# A nanobody against a SWIM-type domain protein

The target is a SWIM-type domain-containing protein from Frankiaceae, possibly a single domain of it.

Target sequence: MDLSAAAASTTGVSEISTFCLRCGRRLTSPPSVSAGFGPGCTRHFRRTAPTLTGFTSQQLEDALELLELGGIVPLRGRRVWLTIGHRGATYRTAPTGQCTCAAGVHGKPCHHVAAVRLVVV

The binder is a nanobody of 121 residues.

Starting sequence: QVQLVESGGGMVQPGGSLRLSCAASGFTFETLYDSWVRRAPGKGPEWVSVISSDGSYRSYADSVEGRFTISRDNAKNTLYLQMNSLKPEDTALYYCARLVYLEYYYSLNYWGQGTQVTVSS

This is the structural model for those sequences.
């Protein structure tokens, strides 16, 4: 992620930029920078989520919200991700189906895995 | 553990005003942006406004520009949203979000549980 700022603006504008976690396109708008994905990738997730098997509708909606709000970041390439849970908890989540959240430690599907799969497929 | 707690929501007539507050605690990573995000009934999250950690950069969604003002008090670690000239379409759950910088140029967005704003006659 590349962080940059516009110096010397009369409004004091600081332009932070990063790259989309899915497609690598540069992101400059504050919503996109905060989410880590651009609008095109966000639309892609919404279109493809219904095709993802092994999750309930609620889990898919929770996964989409997690992605739209920027609660995911890679830790080891595309193999392990950090994901946000309740009350600021963080988990390690793999697209292969493992997650350190409560459901994941019991071998059950969770929306964190759904979110990571949507990004990596 | 990190925490974001919103307050100040309520019911107000069209044309009225409200001031929302968001108290942040437990954060150890550098803040990049603080934001207000809203979710209207049956809709996904909508970015409303963003402010940089030093207050020098601010931006607003087109739908609220000129009516809403974001601010922060760094001594109190508190984010504010002054909402004037409220309209029924501003009815939503409003929550604050904090984008923090992690190591290696990654960032992660945390969000609170929200405060309800209802604008109706």
């Amino acid at each position: 992620m590349d962080l940059s700022a516009a110096a010397a603006s009369t409004t004091g504008v600081s332009e932070i930029s990063t790259f989309c976690l899915r497609c690598g396109r540069r992101l400059t708008s504050p919503p996109s920078v905060s989410a880590g994905f651009g609008p095109g990738c966000t639309r892609h997730f919404r279109r493809t989520a219904p095709t993802l098997t092994g999750f309930t509708s609620q889990q898919l909606e929770d996964a989409l919200e997690l992605l739209e709000l920027g609660g995911i970041v890679p830790l080891r390439g595309r193999r392990v991700w950090l994901t946000i849970g309740h009350r600021g908890a963080t988990y390690r989540t793999a697209p292969t189906g493992q997650c350190t959240c409560a459901a994941g430690v019991h071998g059950k599907p969770c929306h964190h895995v759904a979110a990571v799969r949507l990004v990596v497929v | 553990q990190v925490q974001l707690v919103e307050s100040g929501g309520g019911m107000v007539q069209p044309g009225g005003s409200l001031r929302l507050s968001c108290a942040a605690s437990g954060f150890t990573f550098e803040t990049l942006y603080d934001s207000w995000v809203r979710r209207a009934p049956g809709k996904g999250p909508e970015w409303v406004s963003v402010i940089s950690s030093d207050g020098s950069y601010r931006s607003y969604a087109d739908s609220v520009e000129g009516r809403f003002t974001i601010s922060r008090d760094n001594a109190k670690n508190t984010l504010y949203l002054q909402m004037n000239s409220l309209k029924p379409e501003d009815t939503a759950l409003y929550y604050c979000a904090r984008l923090v910088y992690l190591e290696y140029y990654y960032s992660l967005n945390y969000w609170g549980q929200g405060t309800q704003v209802t604008v109706s006659s």

The site on the target combines helical residues, including P30, V33, S34, E65 and L69, with strand residues such as I72, V73, P74 and I84. Target loops add L3, I16, G70, G71 and G88. In the starting design, the binder's CDR1 and CDR2 loops lie around target I16 and P30, CDR3 reaches across to the strands, and framework residues cover the helix bearing target L69. All structures and outcomes here are computed predictions, not assay results.

## CDR contacts around target P30, V33 and S34

The first mutant combines Y57→P and L99→Y, and is predicted to bind the target far worse than the start. Binder Y57 originally rests on target V13, S14 and P30, and binder L99 on target V33 and S34. The mutant cannot be placed reliably. Proline may distort CDR2, or tyrosine may crowd the helix, but the two effects cannot be separated.

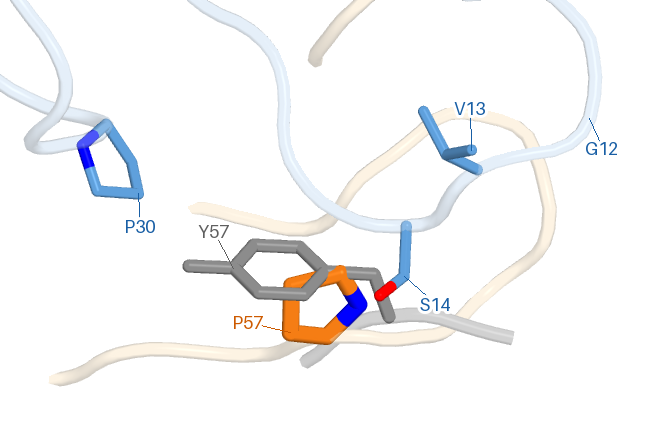
Binder Y57→P near target V13, S14 and P30, with the old side chain gray, the new one orange and target residues blue. In every panel, a dashed line is a polar contact in that particular model; a bond that most other predictions lack is treated as absent in the text.

L32→F with Y57→V makes predicted binding far weaker than that of the start. Binder L32 lies against target L3 and I16, whereas neither F32 nor V57 keeps a lasting contact. Both replacements are hydrophobic, which suggests that shape and reach matter as well as nonpolar character.

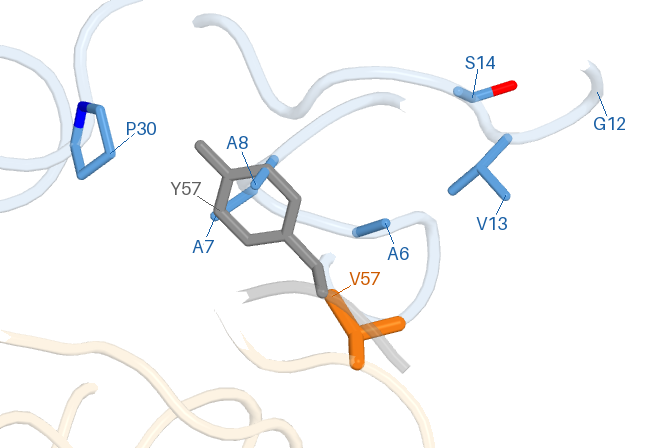
Binder Y57→V beside target G12, V13, S14 and P30.

With L99→G and S107→A, the nanobody is likely a far poorer binder than the start. Glycine removes the side chain that covers target V33 and S34, and binder A107 only grazes target G70. The binder shifts, its N109 gaining hydrogen bonds to target S34 while its Y33 leaves target P30 and V33. The new bonds apparently do not repay the lost packing.

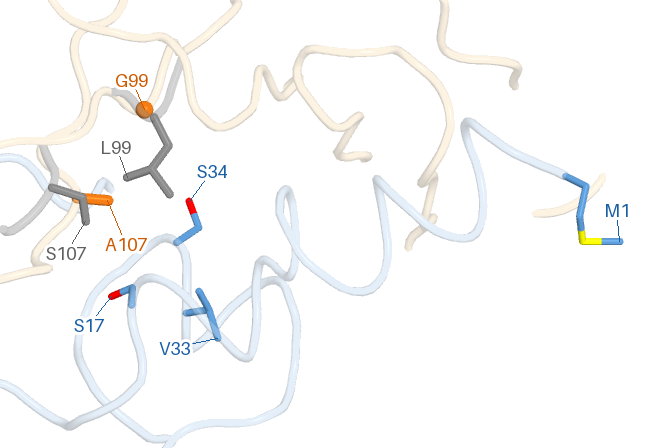
Binder L99→G and S107→A with target M1, S17, V33 and S34.

## The target strands and the CDR1 tyrosine

The pair Y106→R and S107→A is predicted to stabilize binding relative to the start. Binder Y106 leans on target V73 and P74. Arginine keeps the first contact and forms a hydrogen bond to the backbone of the second, plausibly because it carries polar donors at the end of a nonpolar stem. Binder residue 107 remains marginal, though its share is not isolated. Both replacements are carried forward in the best design so far.

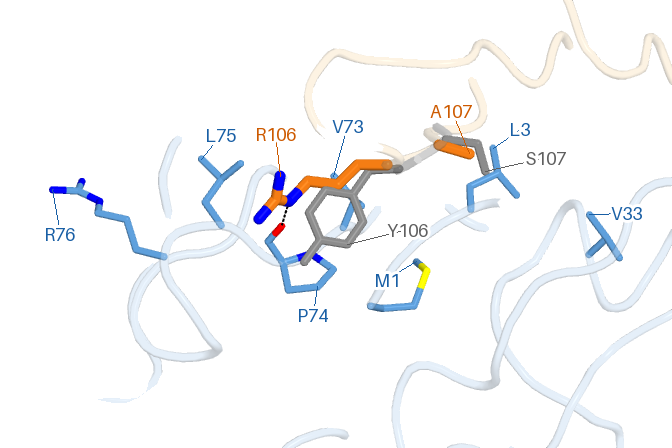
Binder Y106→R and S107→A near target V73, P74 and L75.

Modelling places R58→T with L108→M far below the best design so far. Binder residue 58 has no persistent target contact in either form. Binder L108 fits against target G71, I72, V73 and I84, while methionine gives up target I72 and extends to L82 and T83. This patch may prefer a compact, branched side chain, although an indirect effect of T58 remains possible.

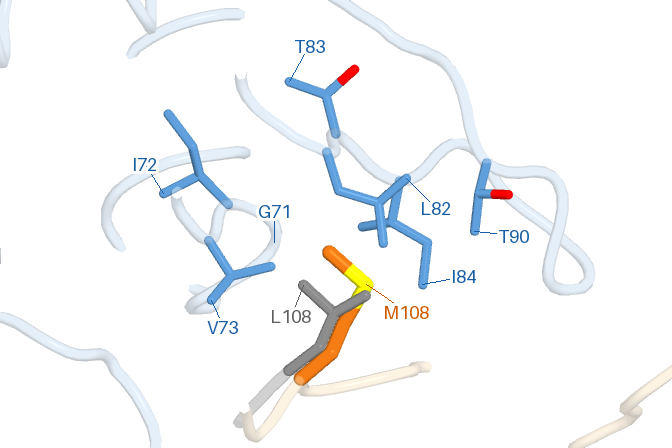
Binder L108→M among target G71, I72, V73, L82 and I84.

Y33→F and Y110→F together are expected to make the nanobody bind worse than the best design so far. Each removes a hydroxyl. Binder F110 retains the tyrosine's contacts with target I84, G88 and T90, but binder F33 loses a hydrogen bond to the target I16 backbone and trades target V33 for V13. Position 33 is thus the likelier cause, and a new contact between binder V50 and target P31 does not appear to compensate.

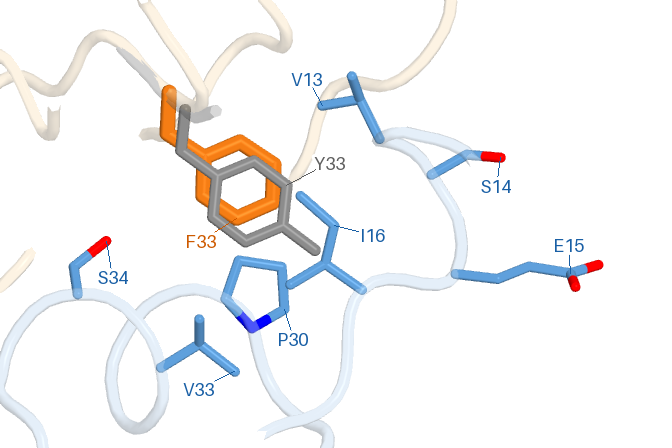
Binder Y33→F with target V13, I16, P30 and V33.

R106→N with A107→L leaves predicted binding about the same. Like arginine, binder N106 contacts target V73 and hydrogen-bonds to the target P74 backbone, suggesting that the bond matters more than the charge. Binder L107 reaches target T18 without evident net benefit. The best design so far keeps R106 and A107.

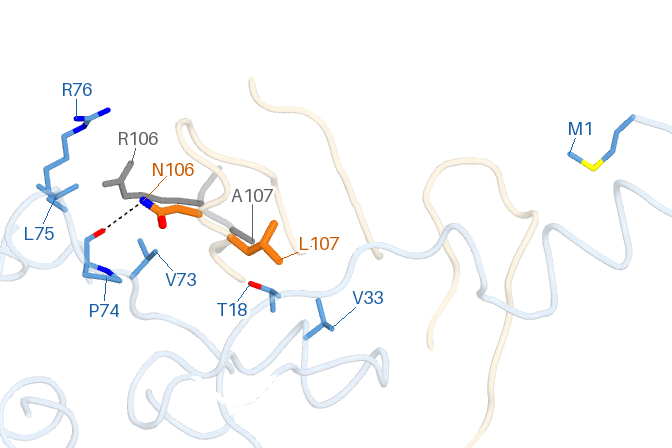
Binder R106→N and A107→L near target T18, V73 and P74.

The mutant carrying Y105→F and A107→S is likely a better binder than the best design so far. Binder Y105 only brushes target M1, D2 and L3, and F105 holds no stable contact. The restored serine at binder 107 skims target I72 and V73, where alanine skims L3 and V73. These faint contacts do not explain the gain. Both replacements are carried forward, alongside R106.

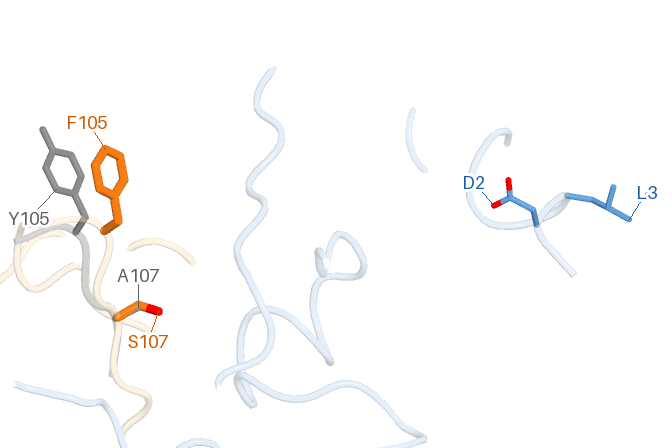
Binder Y105→F and A107→S with target D2 and L3.

S107→A with L108→F is computed to be strongly destabilizing for binding, relative to the best design so far. Binder A107 stays peripheral, while F108 keeps the leucine's partners and adds target L82 and T83. The nanobody shifts, however: its V2 leaves target G88 and its Q113 meets target R87. The ring may be too bulky for the original fit. As with methionine, touching more residues need not mean fitting better.

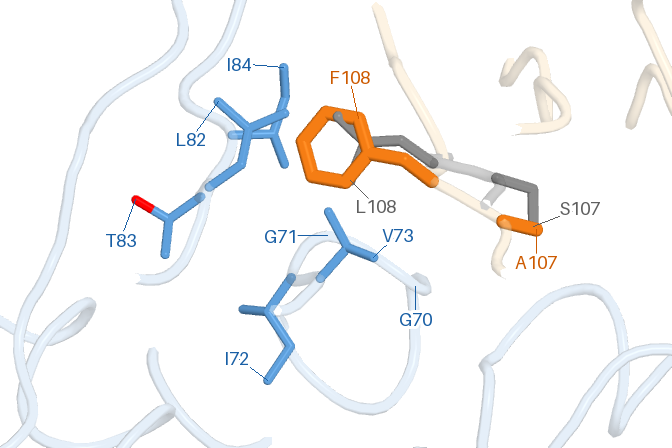
Binder L108→F and S107→A beside target I72, V73, L82 and I84.

## The base of CDR3 and the neighboring loops

The calculation puts S56→R with N109→R far below the best design so far. Binder S56 makes only glancing contact with target G12, V13 and S14, but binder N109 hydrogen-bonds to the backbone at target L69 and G70. No dependable complex emerges for the mutant. A long, charged arginine may not fit where the short amide sits, though either replacement could be responsible.

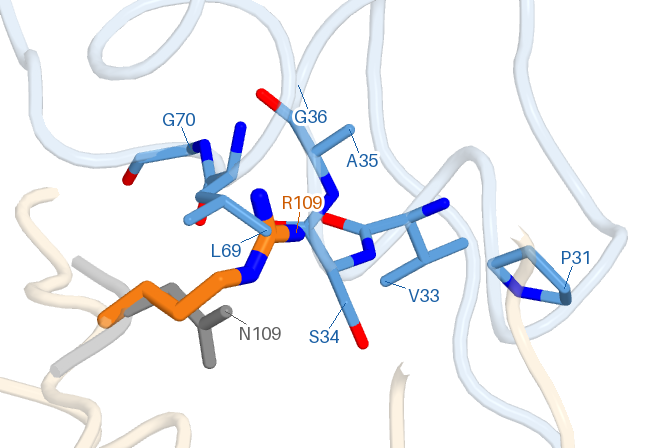
Binder N109→R, overlaid on the earlier design's pose, near target S34, L69 and G70.

Y33→M and Y110→Q are predicted to make the nanobody bind far worse. In the best design so far, binder Y33 covers target I16, P30 and V33, and binder Y110 covers target I84, G88 and T90. The mutant's position is uncertain, perhaps because flexible chains replace two broad, rigid packing surfaces.

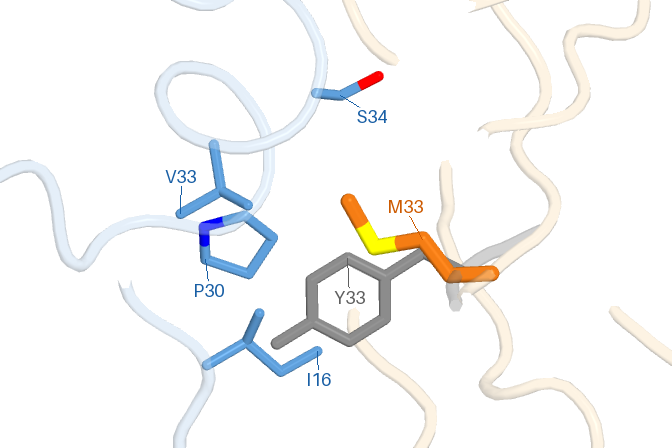
Binder Y33→M with target I16, P30, V33 and S34.

Y33→F with Y110→A makes modelled binding far weaker than that of the best design so far. The same tyrosine contacts are at stake, and again no reliable arrangement is found. The earlier mutant with F33 and F110 suffers less, which points to a need for the ring at binder 110. The comparison is imperfect, since the two also differ at binder 105 and 107.

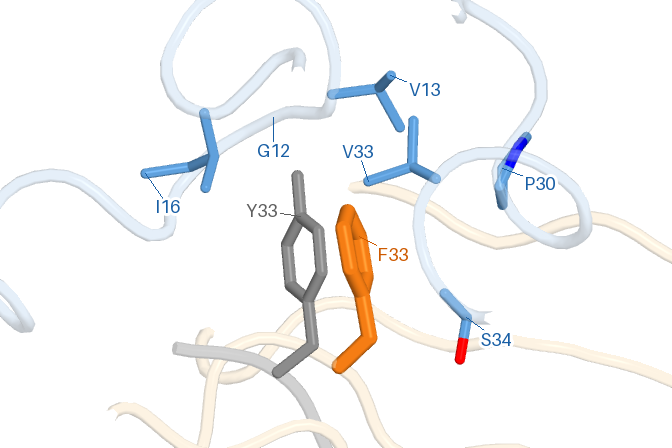
Binder Y33→F near target V13, I16, P30 and V33.

## The middle of CDR3 and the interface rim

With E103→G and F105→G, the nanobody is likely a better binder than the best design so far. Neither outgoing side chain holds on to the target. Binder G103 also stays clear, and G105 just grazes target L3, so direct contacts do not account for the result. Glycine may let CDR3 turn with less strain, or removing a charge and an unused ring may help. Both glycines are carried forward.

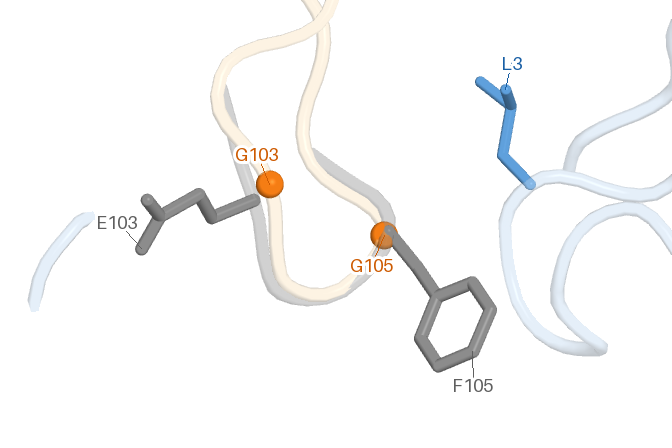
Binder E103→G and F105→G with target L3.

L32→Y with S107→T is predicted to destabilize binding relative to the best design so far. Binder Y32 contacts target I16 as leucine does, but its neighbor Y33 loses that contact. Binder T107 remains at the fringe, near target V33, I72 and V73. One reading is that the larger residue at 32 disturbs the packing of the tyrosine beside it.

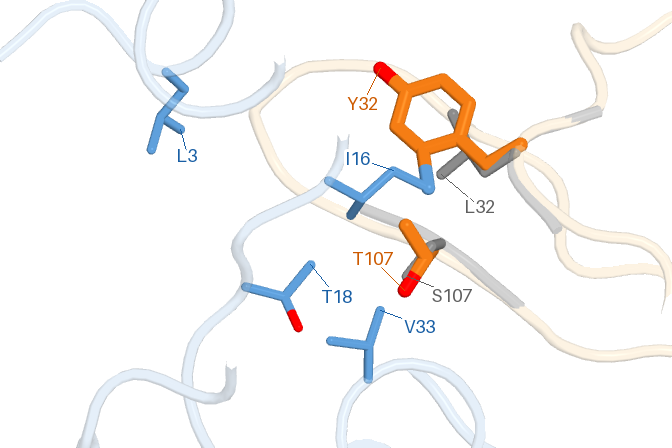
Binder L32→Y and S107→T near target L3, I16, T18 and V33.

## The two ends of CDR3

Computation ranks L99→I with S107→T far below the best design so far. Binder L99 sits against target V33 and S34, whereas S107 hardly engages the target, and the mutant has no trustworthy placement. Both new residues branch at the beta carbon, close to the backbone, which may restrict the shape of CDR3.

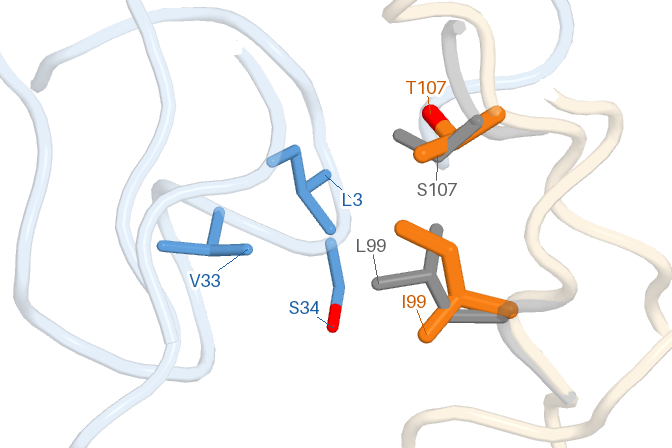
Binder L99→I and S107→T, overlaid on the earlier design's pose, with target L3, V33 and S34.

N109→V and Y110→I are expected to make the nanobody bind far worse than the best design so far. Valine lacks the amide that binder N109 offers to the target backbone around L69, and isoleucine lacks the flat ring that binder Y110 lays over target I84, G88 and T90. Either loss could matter, but the modelled complex is too uncertain to show new contacts.

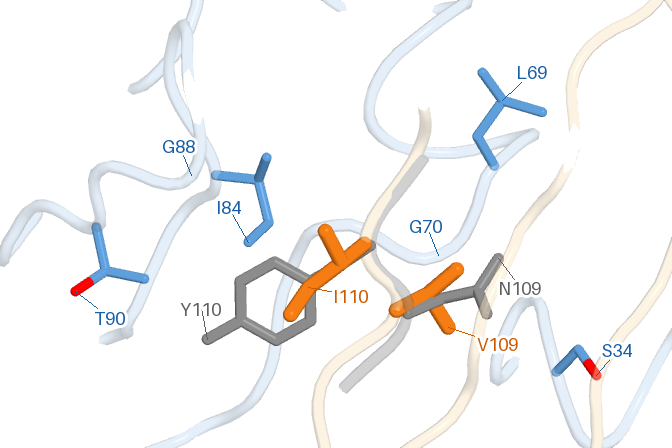
Binder N109→V and Y110→I, overlaid on the earlier design's pose, near target L69, G70, I84 and T90.

## The whole interface

The best design overall is the mutant that introduces the two glycines. It differs from the start by E103→G, Y105→G and Y106→R, with serine restored at 107. It is predicted to bind far better than the start, and its interface is modelled with confidence.

Final sequence: QVQLVESGGGMVQPGGSLRLSCAASGFTFETLYDSWVRRAPGKGPEWVSVISSDGSYRSYADSVEGRFTISRDNAKNTLYLQMNSLKPEDTALYYCARLVYLGYGRSLNYWGQGTQVTVSS

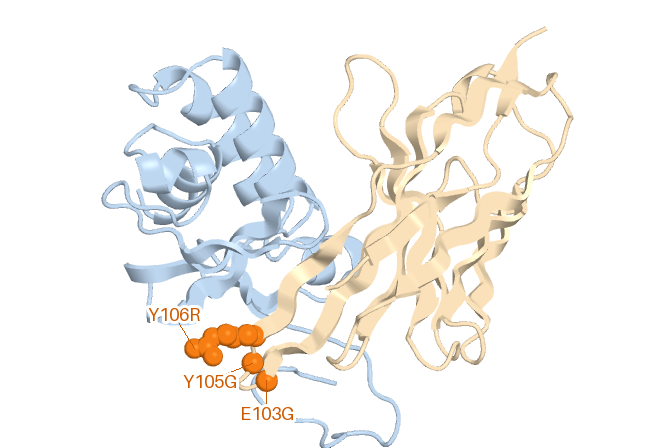
The final complex, with the target pale blue, the binder pale orange and side chains that differ from the start as orange spheres.

The predictions favor a binder that combines closely fitted nonpolar packing with hydrogen bonds to the target backbone. The packing comes from leucines at binder 32, 99 and 108 and tyrosines at 33, 57 and 110. Backbone bonds come from binder N109 and a polar donor at 106, where arginine reaches target P74 and L75 in the final design and asparagine may also serve. In the unvaried framework, binder P45, W47 and W111 surround target L69, and binder R39 forms a salt bridge with target E65.

The predictions also favor glycines at binder 103 and 105, where side chains contribute little contact. They disfavor mutants that reshape the packing leucines, replace those tyrosines or remove the amide at 109. Because the replacements come in pairs, each single-position preference remains an inference.